Designing a nanobody against a sigma 54 modulation protein

A binder at this site has to cover exposed hydrophobic side chains on a set of beta strands while accommodating the lysines, arginines and glutamate around them. Shielding greasy surface from water is generally favorable, but burying a charge without a partner is costly. The target is the sigma 54 modulation protein / S30EA ribosomal protein from Planctomycetota, possibly a single domain of it.

Target sequence: MDWQIRGLNISLSKPLKKHTESKLIAPLRKFKNAVNKVVIRFQDADLANHHSEVSAKALVILSNGRVIEIEQTNRNYYDAINQLADRIKLNVSKNLNKQRDKQRRASTRRVGNLFKRRSSN

Starting nanobody (VHH): QVQLQESGGGLVQPGGSLRLSCAASGSIIRPYDIGWYRQPPGKQREWVATIFRVGLMAYADSVKGRFAISRDNAKNTVYLQMNDLKPEDTAVYYCNAQKGSIDSWGQGTQVTVSS

Here is the predicted structure of the unmutated complex.
Amino acid sequence: MDWQIRGLNISLSKPLKKHTESKLIAPLRKFKNAVNKVVIRFQDADLANHHSEVSAKALVILSNGRVIEIEQTNRNYYDAINQLADRIKLNVSKNLNKQRDKQRRASTRRVGNLFKRRSSN
Amino acid sequence: QVQLQESGGGLVQPGGSLRLSCAASGSIIRPYDIGWYRQPPGKQREWVATIFRVGLMAYADSVKGRFAISRDNAKNTVYLQMNDLKPEDTAVYYCNAQKGSIDSWGQGTQVTVSS
């Protein structure tokens, strides 16, 4: 699993980088067969009413080529990362369960033609 | 709707190189994530590489260091440079364009790596 942590318009401090690695990257290693690359970008958020807010954006590239994009804002980067980590784990788990269900249905159906279900749950 | 046409497939010896092209029509490719996928004989289709609309590139582990994806917006084309080809790279290669709910596929080009 490749990963990259960057500040877009900020200097990335060593404590913030270490926190991101421990809180967000390390837990995702359990999904290393499903997650190809993780890119985290930090920036000061440019919001009309929230000039002191910050943003953490994740791009999670899965081994099947699909991507999960999540952006989390907060008043500080540590809280943004904590919330982002929880959302990423949930979204990765949902995507993996969806892929397993799709594979089971394709296996069981023994479809030799184009009758794939368009509306699956 | 965007339409995709792959080209550049063929027969090559192990260690050889090929350059695949994915030419798009009906829409410009700049706002799309463009991916290459392959289907080896008797196997399910697998992801190879993607170039995202923001310029980030990602590769499957089996092709890292050997394959390079690139995009030429002026020619409305994405390329897959394949170097140091191995017999296990033998597959039909498909180009895919994704934007929102749009998910478009080309018809594929055969790549065969054989001594």

Every structure and binding effect described here is computed, and none is measured. Residues are numbered sequentially along each chain, without an antibody numbering scheme. Target residues are marked as such, and all others belong to the binder. Each variant is built on the running best and compared with it, beginning with the starting nanobody.

1. Q: In CDR2, F52 rests against target I61 and V67, while M57 only grazes target K37. What do F52W and M57I do together? A: They are predicted to weaken binding greatly. No reliable binding position emerges, so there are no new contacts to read. The larger tryptophan may crowd the hydrophobic patch, but either swap could be responsible.

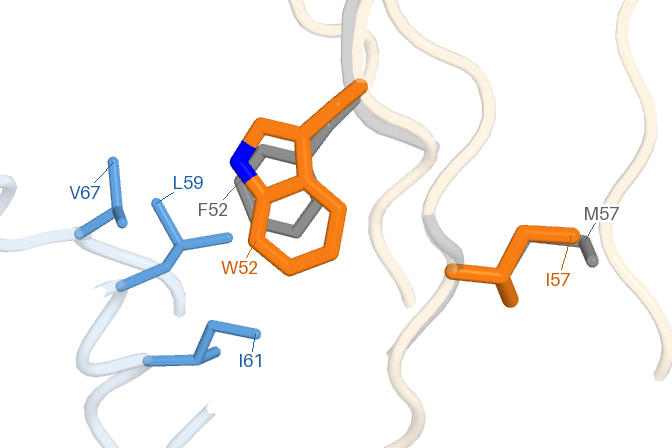
F52W and M57I laid onto the earlier design's pose near target L59, I61 and V67, with old side chains gray, new ones orange and target residues blue. The close-ups each come from a single predicted structure, whose polar contacts are dashed; the text counts only contacts that most of the models share.

2. Q: Also in CDR2, L56 touches target V39 and A58 touches target I61. How does a variant with L56F and A58F fare? A: It is a much poorer predicted binder and cannot be placed on the target with confidence. Two added rings may need more room than this surface offers, though their effects cannot be separated here.

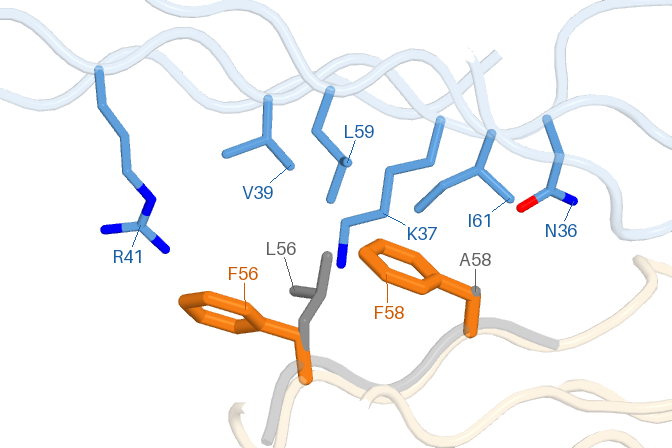
L56F and A58F overlaid on the earlier pose, near target K37, V39, R41 and I61.

3. Q: A58 sits against target I61, and its neighbor Y59 makes a backbone hydrogen bond to target N36. What follows from A58L with Y59K? A: The predicted effect is strongly negative, and the binding arrangement becomes uncertain. Leucine may be too large for the alanine's place, and the lysine may add a cost of its own.

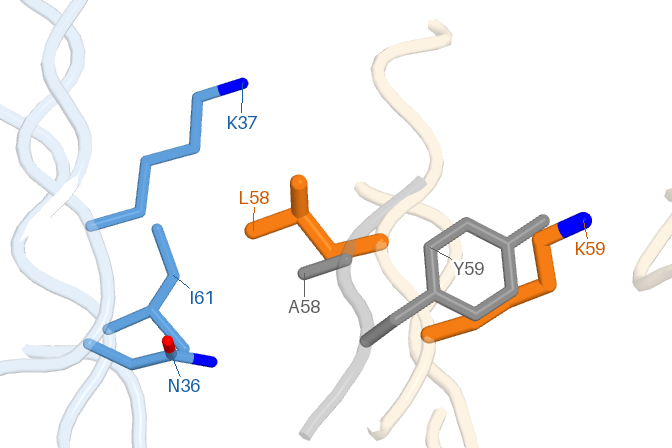
A58L and Y59K beside target N36, K37 and I61.

4. Q: The ring of F52 lies on target I61 and V67. What happens with F52L alone? A: This variant is predicted to bind better and becomes the running best. The nanobody shifts, and L52 reaches target L59 as well as target I61 and V67. Framework Y37 now touches target G65 and hydrogen bonds to its backbone, while L56 gains contact with target K37. A smaller, branched side chain probably fits this aliphatic patch better than a rigid ring, letting nearby residues settle in.

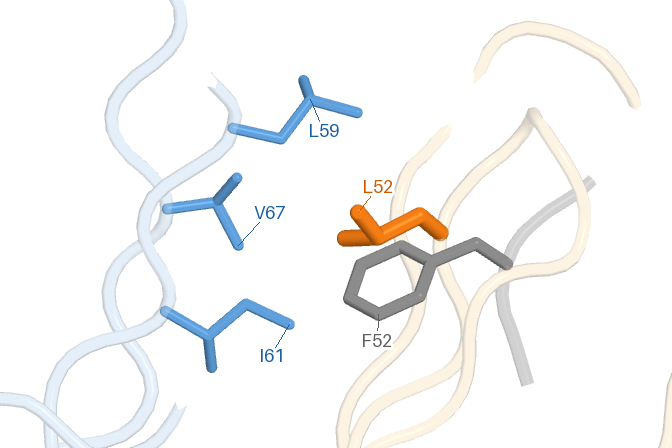
F52L with target L59, I61 and V67.

5. Q: R53 in CDR2 forms a salt bridge with target E69 but lies near the like charge of target K57, and A58 touches target I61. What is the effect of R53K with A58P? A: Predicted binding is far weaker. K53 has no lasting contact, and although P58 still meets target I61, the nanobody moves. L52 loses target L59 and V67, and L56 loses target K37. The missing salt bridge could explain this, as could proline's constraint on the backbone.

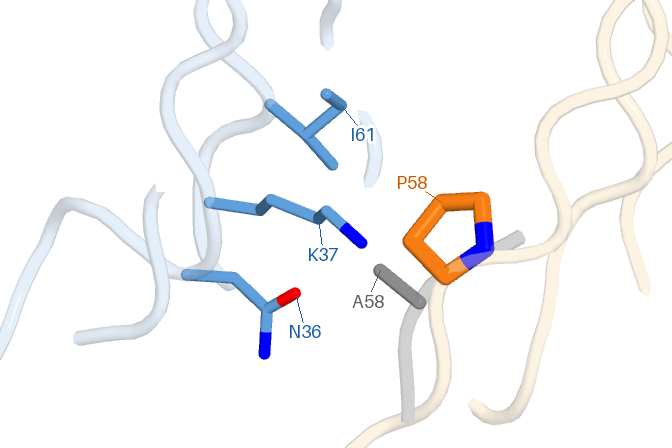
A58P with target N36, K37 and I61.

6. Q: Y59 bonds through its backbone to target N36. What does Y59K do by itself? A: It is predicted to weaken binding. The backbone bond survives, but a salt bridge between D103 in CDR3 and target R66 disappears. That distant loss need not be the cause, and the local contacts leave the result unexplained.

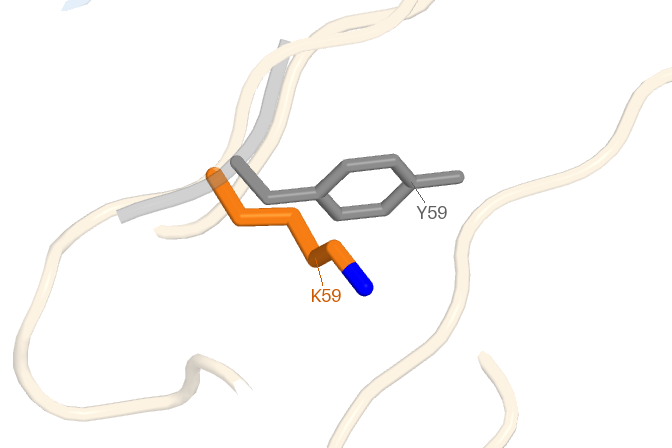
Y59K, with no target residue close enough to be drawn.

7. Q: The methyl group of A58 meets target I61. How does A58Y compare? A: The variant is predicted to bind far worse, with no dependable placement on the target. Since this swap comes alone, the cost belongs to position 58, where there is probably too little space for a ring.

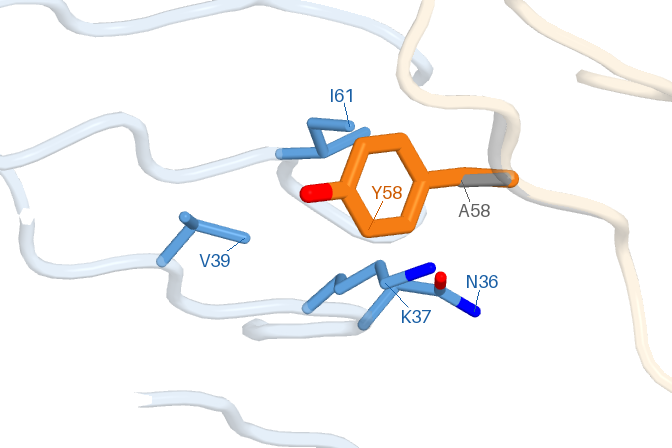
A58Y laid onto the earlier pose, with target N36, K37, V39 and I61.

8. Q: D103 pairs with target R66. What happens when D103N removes its charge? A: Predicted binding is about the same, and the running best keeps D103. N103 finds no steady partner. L56 gains target L59, while Y37 loses its contacts with target G65 and L52 loses target I61. The salt bridge appears dispensable, although the other rearrangements blur the comparison.

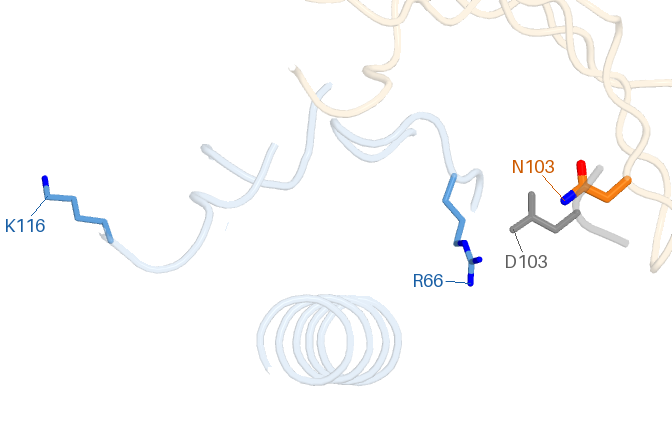
D103N with target R66 and K116.

9. Q: Y59 meets target N36 through a backbone hydrogen bond. What does Y59R bring? A: The predicted effect is roughly neutral, and the swap is not kept. The backbone bond remains, while L56 loses target K37 and D103 loses its bridge to target R66. Lysine and arginine both add a positive charge and both lose that bridge, so neither feature alone explains why only lysine fares worse.

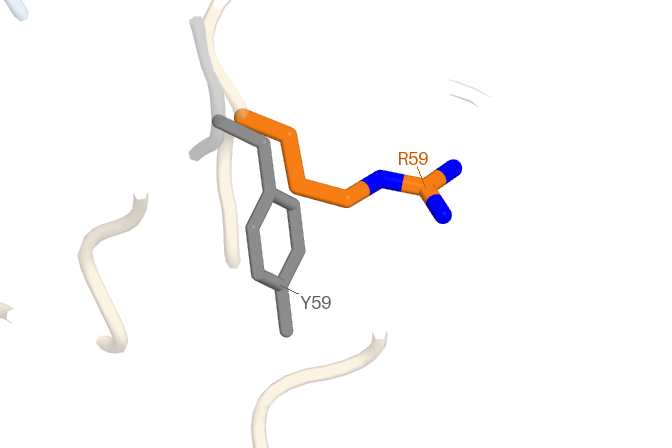
Y59R, with no target residue near enough to appear.

10. Q: L52 covers target L59, I61 and V67, and L56 lies against target K37 and V39. How do L52I and L56W fare together? A: They make a far poorer predicted binder, whose position on the target is unresolved. Tryptophan may be too bulky at 56, or isoleucine's branch near the backbone may spoil the fit at 52. This variant cannot distinguish the two.

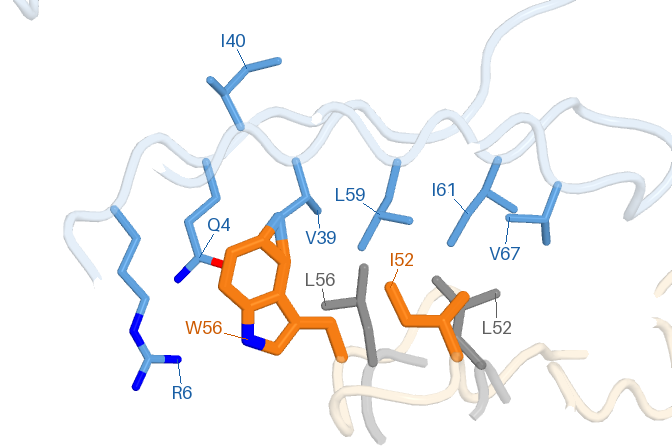
L52I and L56W among target residues including V39, L59, I61 and V67.

11. Q: A58 contacts target I61. What comes of A58Q, which offers a flexible, polar side chain? A: This swap is predicted to weaken binding sharply, and no convincing complex results. Glutamine and tyrosine differ in shape but share this outcome, which suggests that the position has little room for anything beyond alanine.

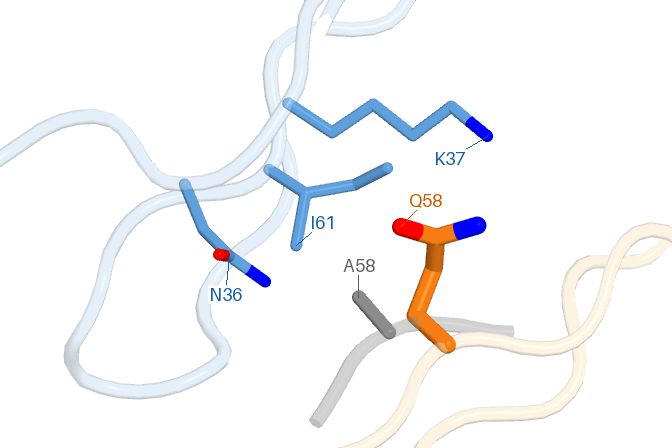
A58Q with target N36, K37 and I61.

12. Q: D33 in CDR1 just brushes target V67, and V54 in CDR2 has only glancing contact with target R41 and L59. What do D33H and V54D do? A: The pair is predicted to strengthen binding, and both swaps join F52L in the running best. H33 lies against target V67 and hydrogen bonds to target E69, while D54 forms a salt bridge with target R41. Q98 in CDR3 also gains a hydrogen bond to the backbone of target G65 and contact with target R66. Better charge matching is a likely reason, since an acid leaves the vicinity of a glutamate and another arrives beside an arginine. Neither swap can be credited alone.

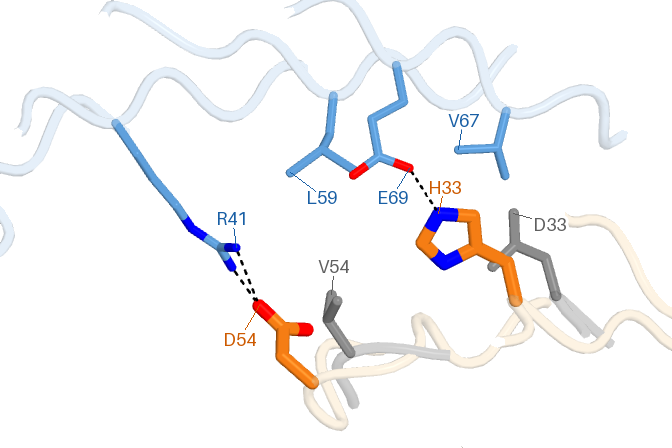
D33H and V54D with target R41, L59, V67 and E69.

13. Q: M57 now makes a backbone hydrogen bond to target K37. What is the effect of M57W? A: Predicted binding hardly changes, so methionine stays. W57 makes the same backbone bond. The side chain probably points away from the target, as alternate residues of a strand often do, which would explain why the extra bulk is tolerated.

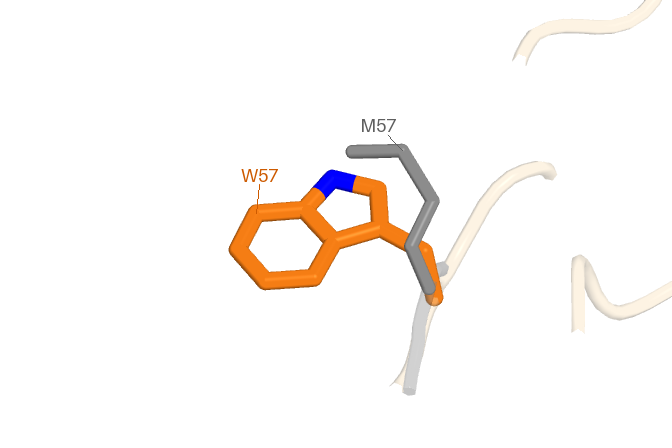
M57W, with no target residue within drawing range.

14. Q: Y59 still bonds through its backbone to target N36. What happens when Y59F removes its hydroxyl? A: The variant is predicted to bind about as well as the running best, which keeps tyrosine. F59 preserves the backbone bond, so the hydroxyl appears to contribute little to the interface.

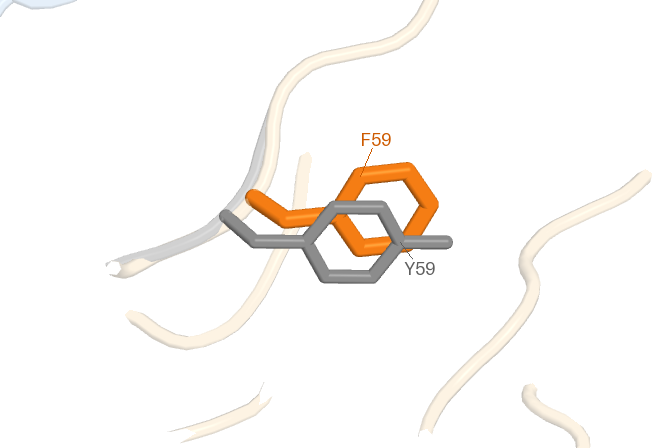
Y59F, with no target residue close enough to show.

15. Q: L56 rests on target K37 and V39. How does L56F fare on its own? A: The predicted effect is negative. F56 keeps both contacts and adds target Q4, but M57 and Y59 lose their backbone bonds to target K37 and N36, and Q98 loses contact with target R66. The ring seems to wedge the neighboring backbone away from the target, costing more than its added contact returns.

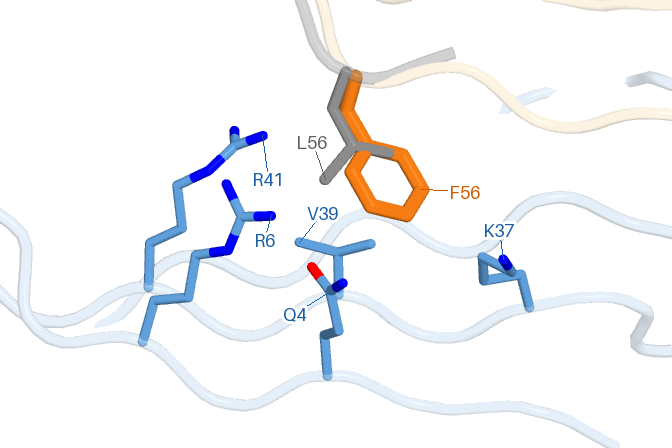
L56F with target Q4, R6, K37, V39 and R41.

16. Q: Starting again from L56 against target K37 and V39, what does L56T do? A: It gives a better predicted binder and is carried into the running best. T56 gives up target V39, keeps target K37 and hydrogen bonds to target R41. Nearby, T50 gains contact with target I61, and A58 with target K37. Threonine's smaller size probably allows a closer approach, while its hydroxyl suits the charged edge of the patch.

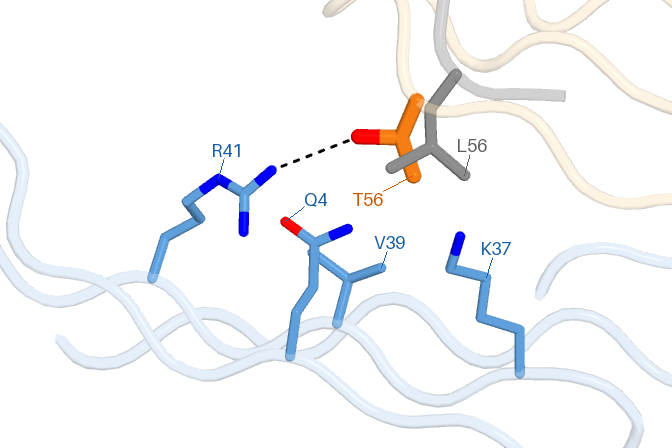
L56T with target Q4, K37, V39 and R41.

17. Q: Q98 in CDR3 now hydrogen bonds to the backbone of target G65 and V67. What follows from Q98Y? A: The variant is predicted to bind worse, and glutamine stays. Y98 leans on target V67 but makes neither hydrogen bond, and T50 loses target I61. An amide can both donate and accept bonds along an exposed backbone, and ring packing apparently does not replace that.

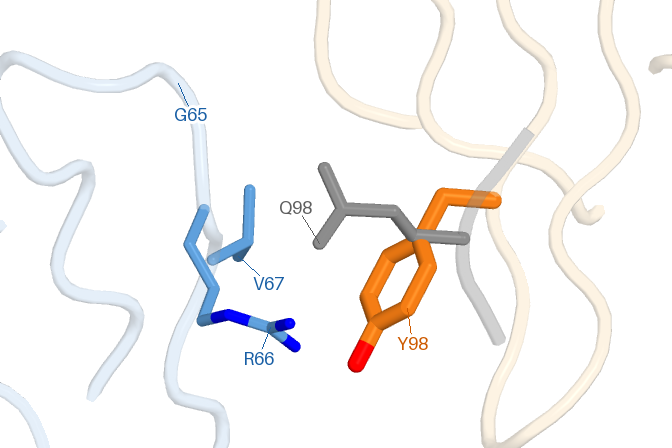
Q98Y with target G65, R66 and V67.

The best design overall is variant 16, which carries D33H, F52L, V54D and L56T. It is predicted to bind far better than the starting nanobody, and its interface is modelled with confidence.

Final sequence: QVQLQESGGGLVQPGGSLRLSCAASGSIIRPYHIGWYRQPPGKQREWVATILRDGTMAYADSVKGRFAISRDNAKNTVYLQMNDLKPEDTAVYYCNAQKGSIDSWGQGTQVTVSS

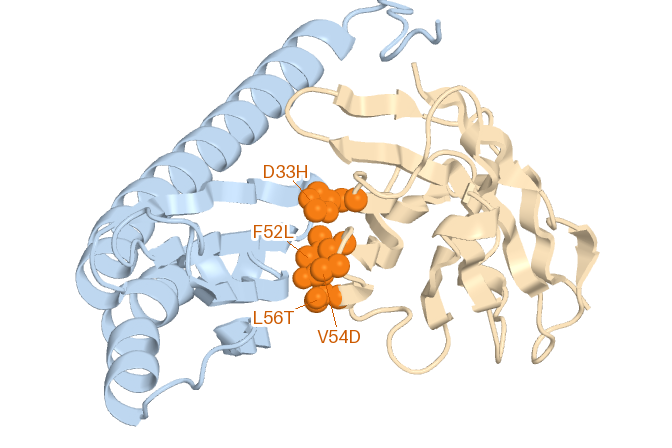
The whole final complex, with the target pale blue, the binder pale orange and the side chains that differ from the start as orange spheres.

The predictions favor compact hydrophobic contact over target L59, I61 and V67. Leucine suits position 52 better than phenylalanine, and T50 and a small A58 sit against target I61. Framework W47 covers target N36, I61 and the S63 to G65 turn, and Y37 bonds to the backbone of target G65, though no variant tests W47, Y37 or T50.

Around that center, the predictions favor matched polar partners: H33 and R53 for target E69, an acid at 54 and a small hydroxyl side chain at 56 for target R41, and glutamine at 98 for the backbone of target G65 and V67. The evidence for positions 33, 53 and 54 comes only from paired swaps. Positions 57 and 59 contribute backbone bonds to target K37 and N36 and accept some side-chain changes, and the charge at 103 appears optional. Like charges remain close between R53 and target K57, and between R45 and target R117, at unknown cost.

The changes to avoid, on these predictions, are larger side chains at 58, aromatic rings at 56, tyrosine at 98 and lysine at 59. This surface appears to reward a close fit with intact hydrogen bonds more than added bulk.